# Editing an antibody Fv against a UPF0102 protein

The binder covers one face of a helix, together with neighbouring loops and strand residues, on the UPF0102 protein HMPREF1141_3083 from Eubacteriales. All structures and binding effects here come from computer prediction, not from experiment.

Target sequence: MDNHSGKTGETYVADLLEQRGCRILCRNYHSRFGEIDIIAQDGGYLVFVEVKTRGKRCFGVPQEAVTASKRRKLILTASQYLSEHDSGLQPRFDVAVVRTDEAEQVVLTEYFENAFDAEGCFA

Starting Fv: VH: QVQLQESGPGLVKPSQTLSLTCSFSGFSLDTDERGVGWIRQPSGKGLEWLAHIFWNGKEYYNPSLKSRLTISKDTSKNQVSLKITSVTAADTAVYFCAHIRIFSRSADYWGQGTLVTVSS VL: DIQMTQSTSSLSASVGDRVTITCRASQSIHRSLNWYQQKPGKAVKLLIYYASKLQSGVPSRFSGSGSGTDYTLTISSLQQEDFATYFCQQGMGSSWTFGQGTKLEIK

Backbone model:
């Protein structure tokens, strides 16, 4: 597992979120189902952020930034966090897409606020 | 379909322990995001949350009643139990169990309720 | 502990009326607010979660709104089956609290 590339992208996104007024609550939160890269407070929201890192050359548009399988793992991991941390804030799932440019600098290419909803799983 | 049904003693004497059981179907309490909780309603009065328990065994209690409440689950039987010690007439109520959604912090499916009377 | 106040305990209305029921929290609850309907002899029904999201199977004449401490449930055109008691509930913090209820009666 290569922490360096993912960590660099995650740190970049965490810094951007703080610049925008968010408070970082936790990074790399784990469950038996997976991990959540960043957990932050954005006003009245508890935000679970998945950071996707792309290489220098990227031909695809990351419109489907998170697969159905990954979304379920994120939801299950977030439910563990909620059961352990009583905040009252409204949960929200965001996806940040970053790329490495030609100077090997991390740049944000897209940020999908409220990218998917957990509540549809239990209709 | 999610369904829940309460069972209890009907009548309990003061100072005794009230034991309630919630039997449910249509979901398993070992599935993430799910909980089962207890809410009560004295005759002609509002709703009072008592406790809930999540799939991972995490328990939450109404702080004003916590010293008297114990919630537990038996996942193999699809049951959740609540015990209330040292009951008084103030514990006379209809007791509901409900499916709890962790993300919305809501009770989206309720049982029909069971009346428990504490006779003085 | 967060207290929920429904200032109106009883409200009379006619079929077809637009009805608004209010709920106030003792502190900001960040839209962590749910609405329930209770009829005698029936299971309690969740109507609205997250202040404004409609629960599956609930008629679209029900809607919720609000932020901070002040929240409302609206029934846009009252039906005969809507005569019931309505409760708000917050799930913020370590405990849930319900409002006292608003009984909606036929005029």

HC and LC mark the binder's heavy and light chains, each numbered sequentially rather than by an antibody scheme. At the start, HC Ile102 and Phe103 in CDR-H3 lie against the target helix around Ser79 and Leu82, while CDR-H2 gathers around target Ser83. Each step edits the best design so far, called the incumbent.

## Step 1: HC Arg105Ile + LC Ser94Ile

The prediction is that this pair greatly weakens binding. In the incumbent, HC Arg105 rests on target Gly88 and hydrogen-bonds to the Leu89 backbone, while LC Ser94 has no stable contact. The variant cannot be placed reliably. Isoleucine's side chain cannot donate that hydrogen bond, but the effects of the two edits are not separable.

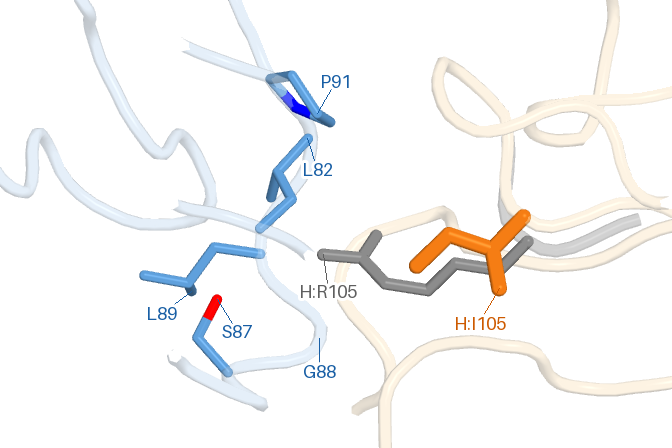
HC Arg105Ile overlaid on the earlier pose near target Gly88 and Leu89, with the old side chain gray, the new one orange and the target blue. Dashes in these pictures mark polar contacts in a single prediction; the text follows the consensus of the predictions, so the two can differ.

## Step 2: HC Asn56Ser

Predicted binding after HC Asn56Ser improves, and the edit is carried forward. Serine keeps this CDR-H2 position's hydrogen bond to target Ser83. HC Lys58 gains contact with Ser83, while HC Trp55 leaves target Ser79. The shorter side chain may let the loop settle differently against the helix.

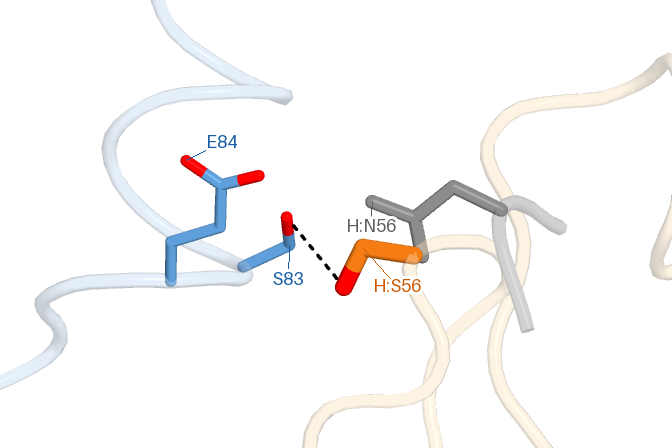
HC Asn56Ser beside target Ser83 and Glu84.

## Step 3: LC Ser32Phe

This edit is expected to make a much looser binder than the incumbent. The CDR-L1 serine only grazes target Gln90, and phenylalanine yields no dependable pose. A lightly contacting position may still lack room for a ring.

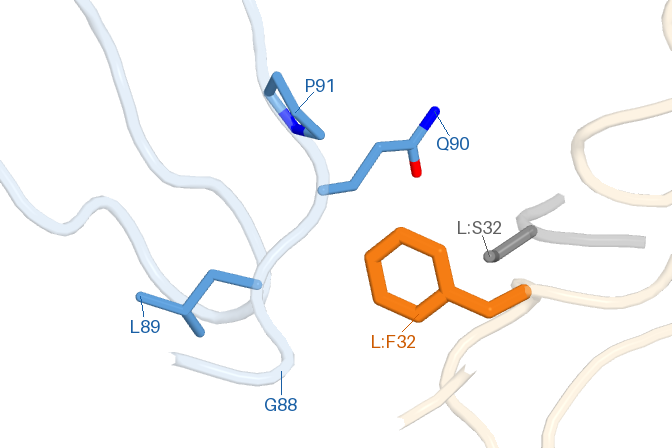
LC Ser32Phe near target Gly88 through Pro91.

## Step 4: HC Lys58Glu

My prediction is that HC Lys58Glu sharply weakens binding. The lysine lies against target Ser83 and Glu84, whereas the variant's placement is uncertain. Putting a negative charge beside Glu84 plausibly causes repulsion.

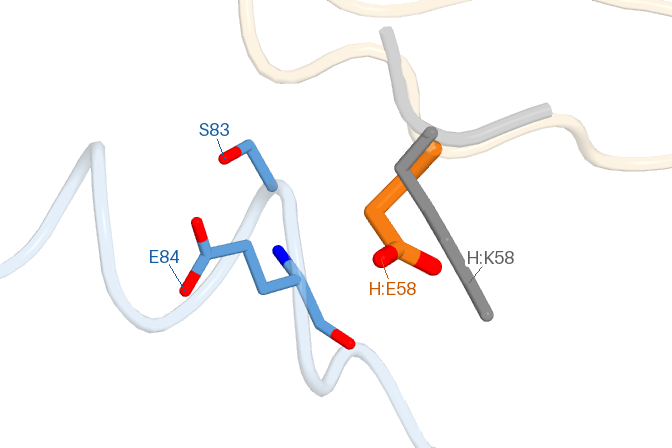
HC Lys58Glu overlaid on the earlier pose beside target Ser83 and Glu84.

## Step 5: HC Arg105Tyr

Computed binding after HC Arg105Tyr falls steeply, with no convincing pose. The incumbent's arginine forms a salt bridge with target Asp86, touches Gly88 and hydrogen-bonds to the Leu89 backbone. A rigid, neutral ring probably cannot replace its flexible reach and charged, hydrogen-donating tip.

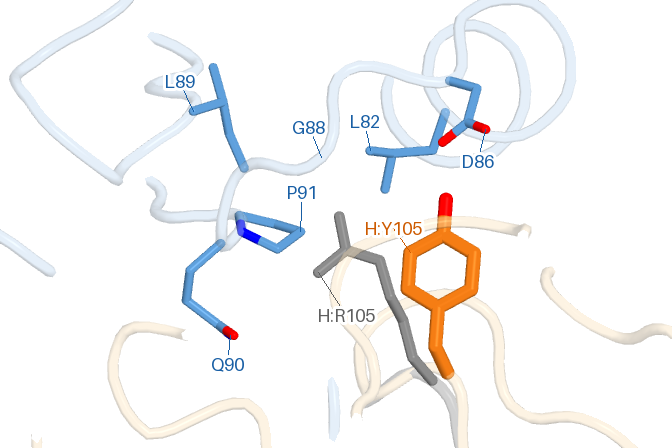
HC Arg105Tyr with target Asp86, Gly88 and Leu89.

## Step 6: HC Asp32Tyr + HC Arg101Lys

Together these edits likely loosen binding, according to the prediction. HC Tyr32 reaches target Phe33 and Leu76, where the incumbent's aspartate has no lasting contact. HC Lys101 trades a hydrogen bond to the target Glu119 backbone for a salt bridge with that residue.

CDR-L3 also gains contacts, but HC Lys58 loses its packing against target Ser83, as does HC Tyr60 against target Asp86. Local gains may be outweighed by shifts elsewhere.

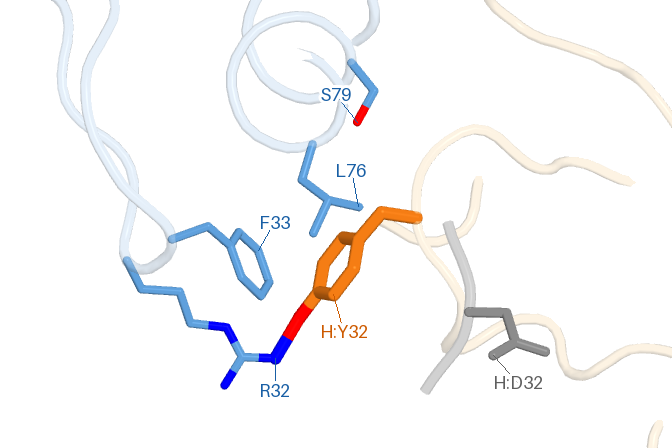
HC Asp32Tyr near target Phe33 and Leu76, with the old binder overlaid on the new pose.

## Step 7: HC Arg105Thr + LC Gly93Gln

I expect this pair to weaken binding severely. No reliable complex emerges. Threonine is probably too short to reproduce arginine's bonds to target Asp86 and Leu89. Glutamine also adds bulk where LC Gly93 just brushes target Gly88, so either edit could contribute.

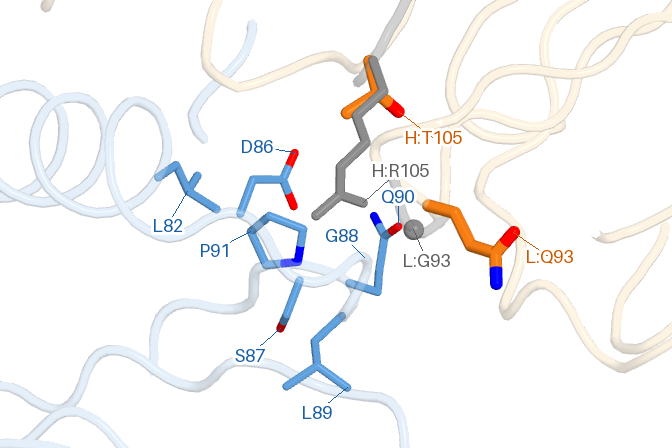
HC Arg105Thr + LC Gly93Gln overlaid on the earlier pose near target Asp86 through Pro91.

## Step 8: HC Arg101Ser

Modelled binding after HC Arg101Ser is reduced. Serine gives up the hydrogen bond to the target Glu119 backbone, and HC Arg105 loses its bond to target Leu89. New contact between HC Glu33 and target Ser79 apparently does not compensate.

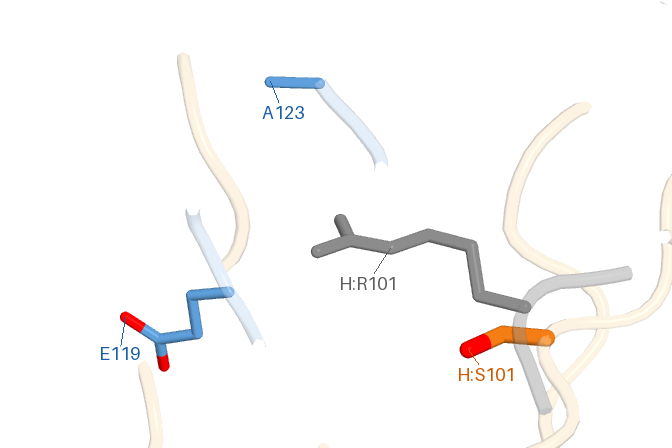
HC Arg101Ser with target Glu119 and Ala123.

## Step 9: HC Lys58Arg + HC Arg105Tyr

This combination is predicted to give a far looser binder, with no trustworthy pose. HC Arg58 preserves the charge that lies beside target Glu84, but HC Tyr105 removes the partner of target Asp86. Because the tyrosine alone is very costly in step 5, we learn little about HC Arg58.

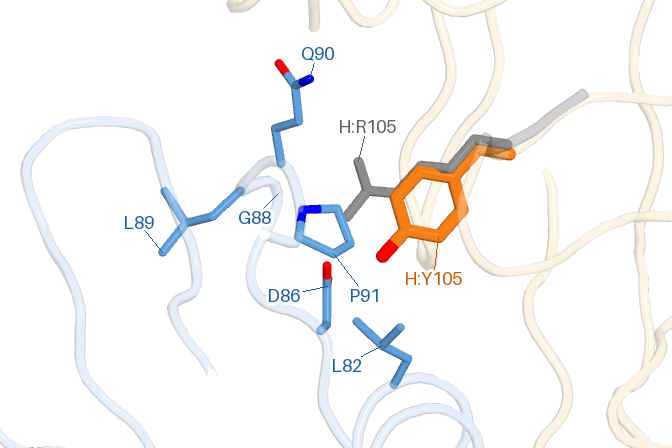
HC Arg105Tyr among target Leu82, Asp86 and Leu89.

## Step 10: HC Tyr60Leu + HC Arg105Met

The computed outcome is much weaker binding. HC Tyr60 packs against target Ser83 and Asp86 and hydrogen-bonds to their backbones, while HC Arg105 holds the adjoining loop. Both replacements are nonpolar, so lost polar bonds may explain why the variant finds no settled position.

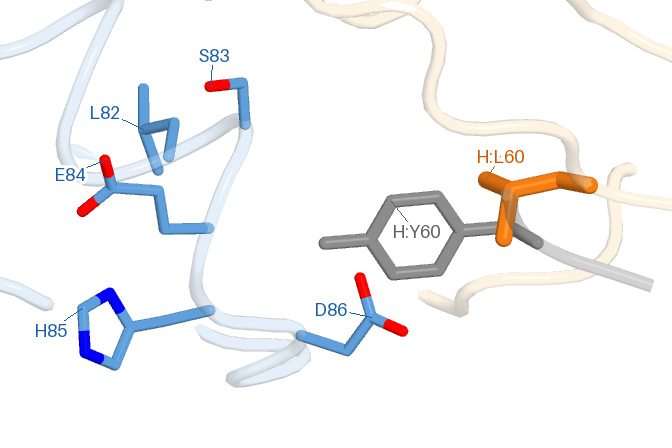
HC Tyr60Leu beside target Leu82 through Asp86.

## Step 11: LC Tyr50Asp

Predicted binding after LC Tyr50Asp is about unchanged, so the incumbent stays. Packing against target Gln90 becomes a hydrogen bond to it. HC Arg101 and LC Lys53 gain packing against target Glu119 and Asp117 respectively, while HC Arg105 loses its salt bridge. These exchanges seem to balance.

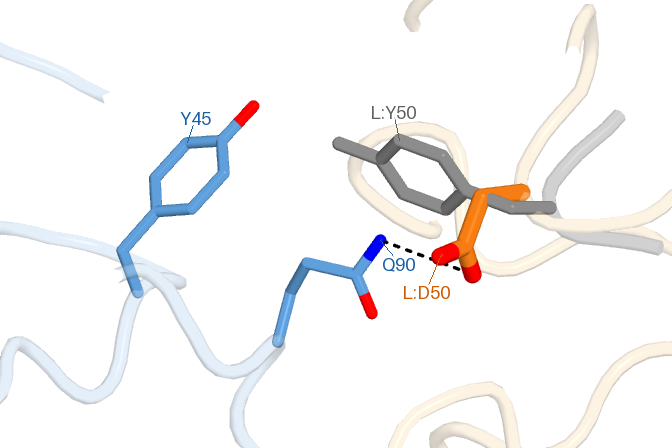
LC Tyr50Asp with target Tyr45 and Gln90.

## Step 12: HC Lys58Leu

This edit likely makes the modelled binder much looser. Lysine's contacts with target Ser83 and Glu84 give way to an uncertain pose. Leucine brings no negative charge, so repulsion cannot explain this loss. Its branched shape may fit the helix end poorly.

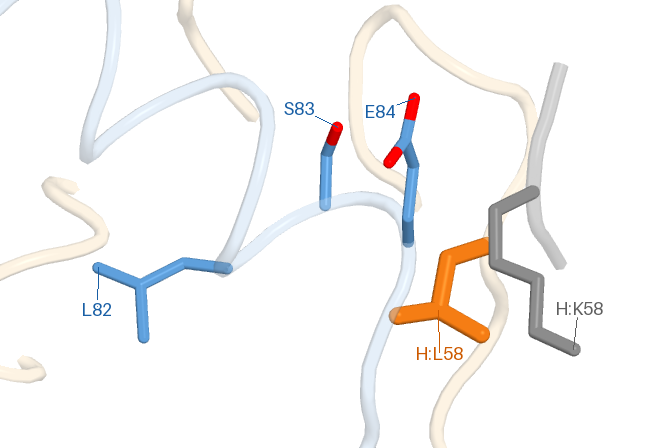
HC Lys58Leu near target Leu82, Ser83 and Glu84.

## Step 13: LC Lys53Ile

My expectation is that LC Lys53Ile weakens binding. This CDR-L2 lysine forms salt bridges with target Asp117 and Glu119, whereas isoleucine makes no persistent contact. The acidic loop appears to favor a positive partner.

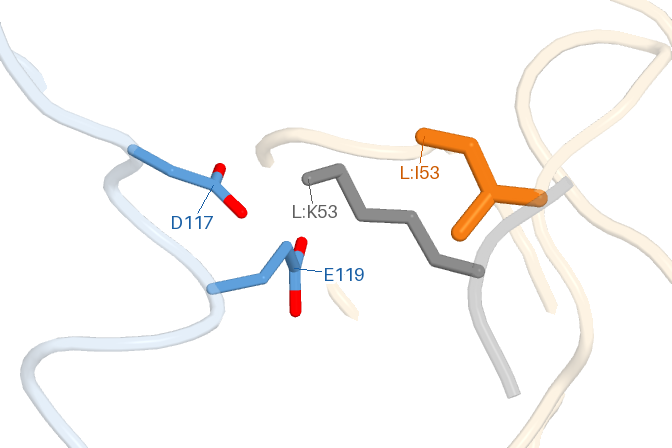
LC Lys53Ile with target Asp117 and Glu119.

## Step 14: LC Ser32Asp

Computed binding after LC Ser32Asp is greatly reduced. Both side chains merely skim target Gln90. LC Met92 gains contact with target Gly88, and HC Arg105 loses its salt bridge to target Asp86. Step 11 loses that bridge without clear cost, so the contacts do not explain this drop.

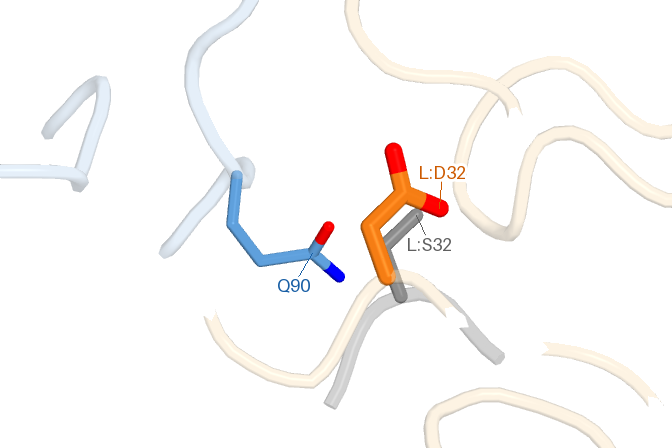
LC Ser32Asp beside target Gln90.

## Step 15: HC Phe54Trp + HC Lys58Phe

This pair is predicted to make a far tighter binder, and both edits join the incumbent. HC Trp54 still meets target Ser83, and HC Phe58 still meets Ser83 and Glu84. Broad aromatic faces may cover the helix end better, though neither edit can be credited alone.

Elsewhere, HC Trp55 regains target Ser79. HC Arg105 exchanges its contacts with target Asp86 and Gly88 for a hydrogen bond to Gln90 and packing against Pro91, and LC Tyr49 leaves target Glu119.

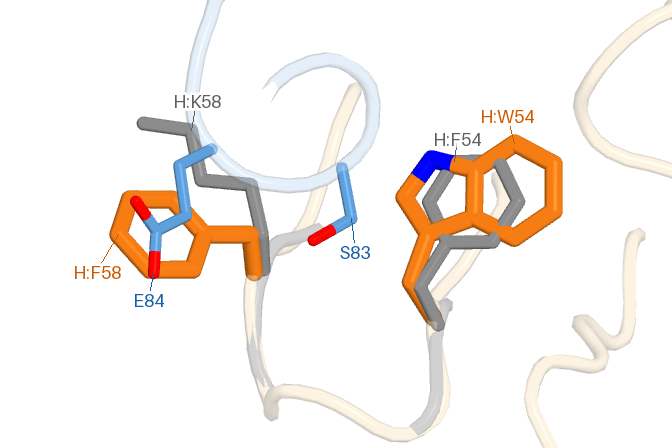
HC Phe54Trp + HC Lys58Phe beside target Ser83 and Glu84.

## Step 16: LC Trp96Ile

The prediction is that LC Trp96Ile greatly weakens binding. Neither residue contacts the target consistently, yet HC Tyr60 loses packing against target Asp86, and HC Arg105 loses target Gln90 and Pro91. The tryptophan may support the heavy-chain loops from behind.

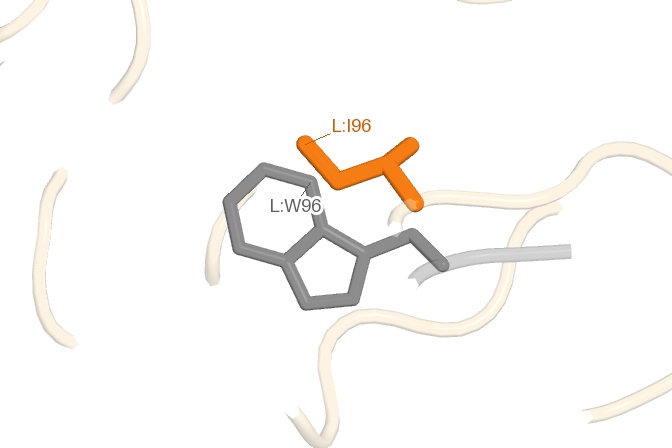
LC Trp96Ile, with no target residue close enough to draw.

## Step 17: LC Met92Phe

Modelled binding after LC Met92Phe declines. Phenylalanine keeps contact with target Leu89 and adds Gly88. However, HC Arg105 loses target Gln90 and Pro91, and LC His30 loses target Tyr45, suggesting that the ring displaces its neighbours.

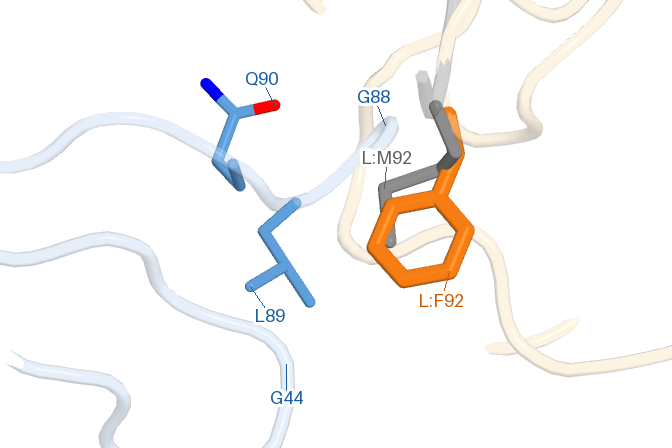
LC Met92Phe near target Gly44, Gly88, Leu89 and Gln90.

## The resulting design

The best design carries HC Phe54Trp + HC Asn56Ser + HC Lys58Phe and is predicted to bind far better than the start, with a confidently modelled interface.

Final Fv: VH: QVQLQESGPGLVKPSQTLSLTCSFSGFSLDTDERGVGWIRQPSGKGLEWLAHIWWSGFEYYNPSLKSRLTISKDTSKNQVSLKITSVTAADTAVYFCAHIRIFSRSADYWGQGTLVTVSS VL: DIQMTQSTSSLSASVGDRVTITCRASQSIHRSLNWYQQKPGKAVKLLIYYASKLQSGVPSRFSGSGSGTDYTLTISSLQQEDFATYFCQQGMGSSWTFGQGTKLEIK

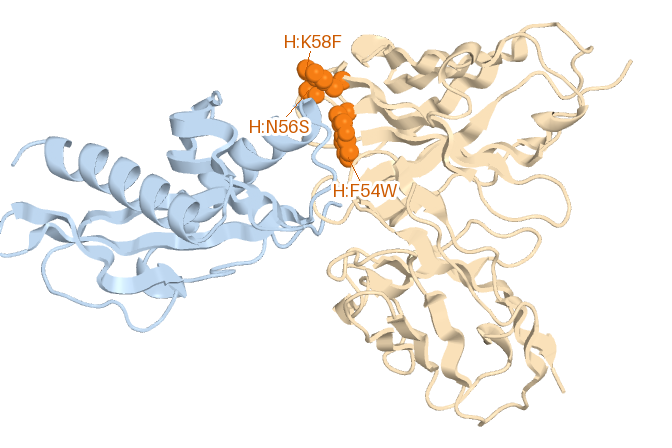
The final complex, with the target pale blue, the binder pale orange and the edited side chains as orange spheres.

## What this target wants

Along the target helix, the predictions favor aromatic side chains at HC 54 and 58, tested together, and a small hydrogen-bonding serine at HC 56. HC Trp55, Ile102 and Phe103 supply hydrophobic packing, although no step tests them, and HC Tyr60 bonds to the target backbone at the helix end.

Along the neighbouring loops, they favor long, positive side chains: HC Arg105 at target Leu89 and Gln90, and HC Arg101 and LC Lys53 near target Asp117 through Gly120. They also favor a small, neutral serine at LC 32 and tryptophan at LC 96, while LC 50 accepts tyrosine or aspartate.

The predictions argue against replacing HC Arg105, placing glutamate or leucine at HC 58, or putting phenylalanine at LC 92. Judge each added contact by what happens across the rest of the interface.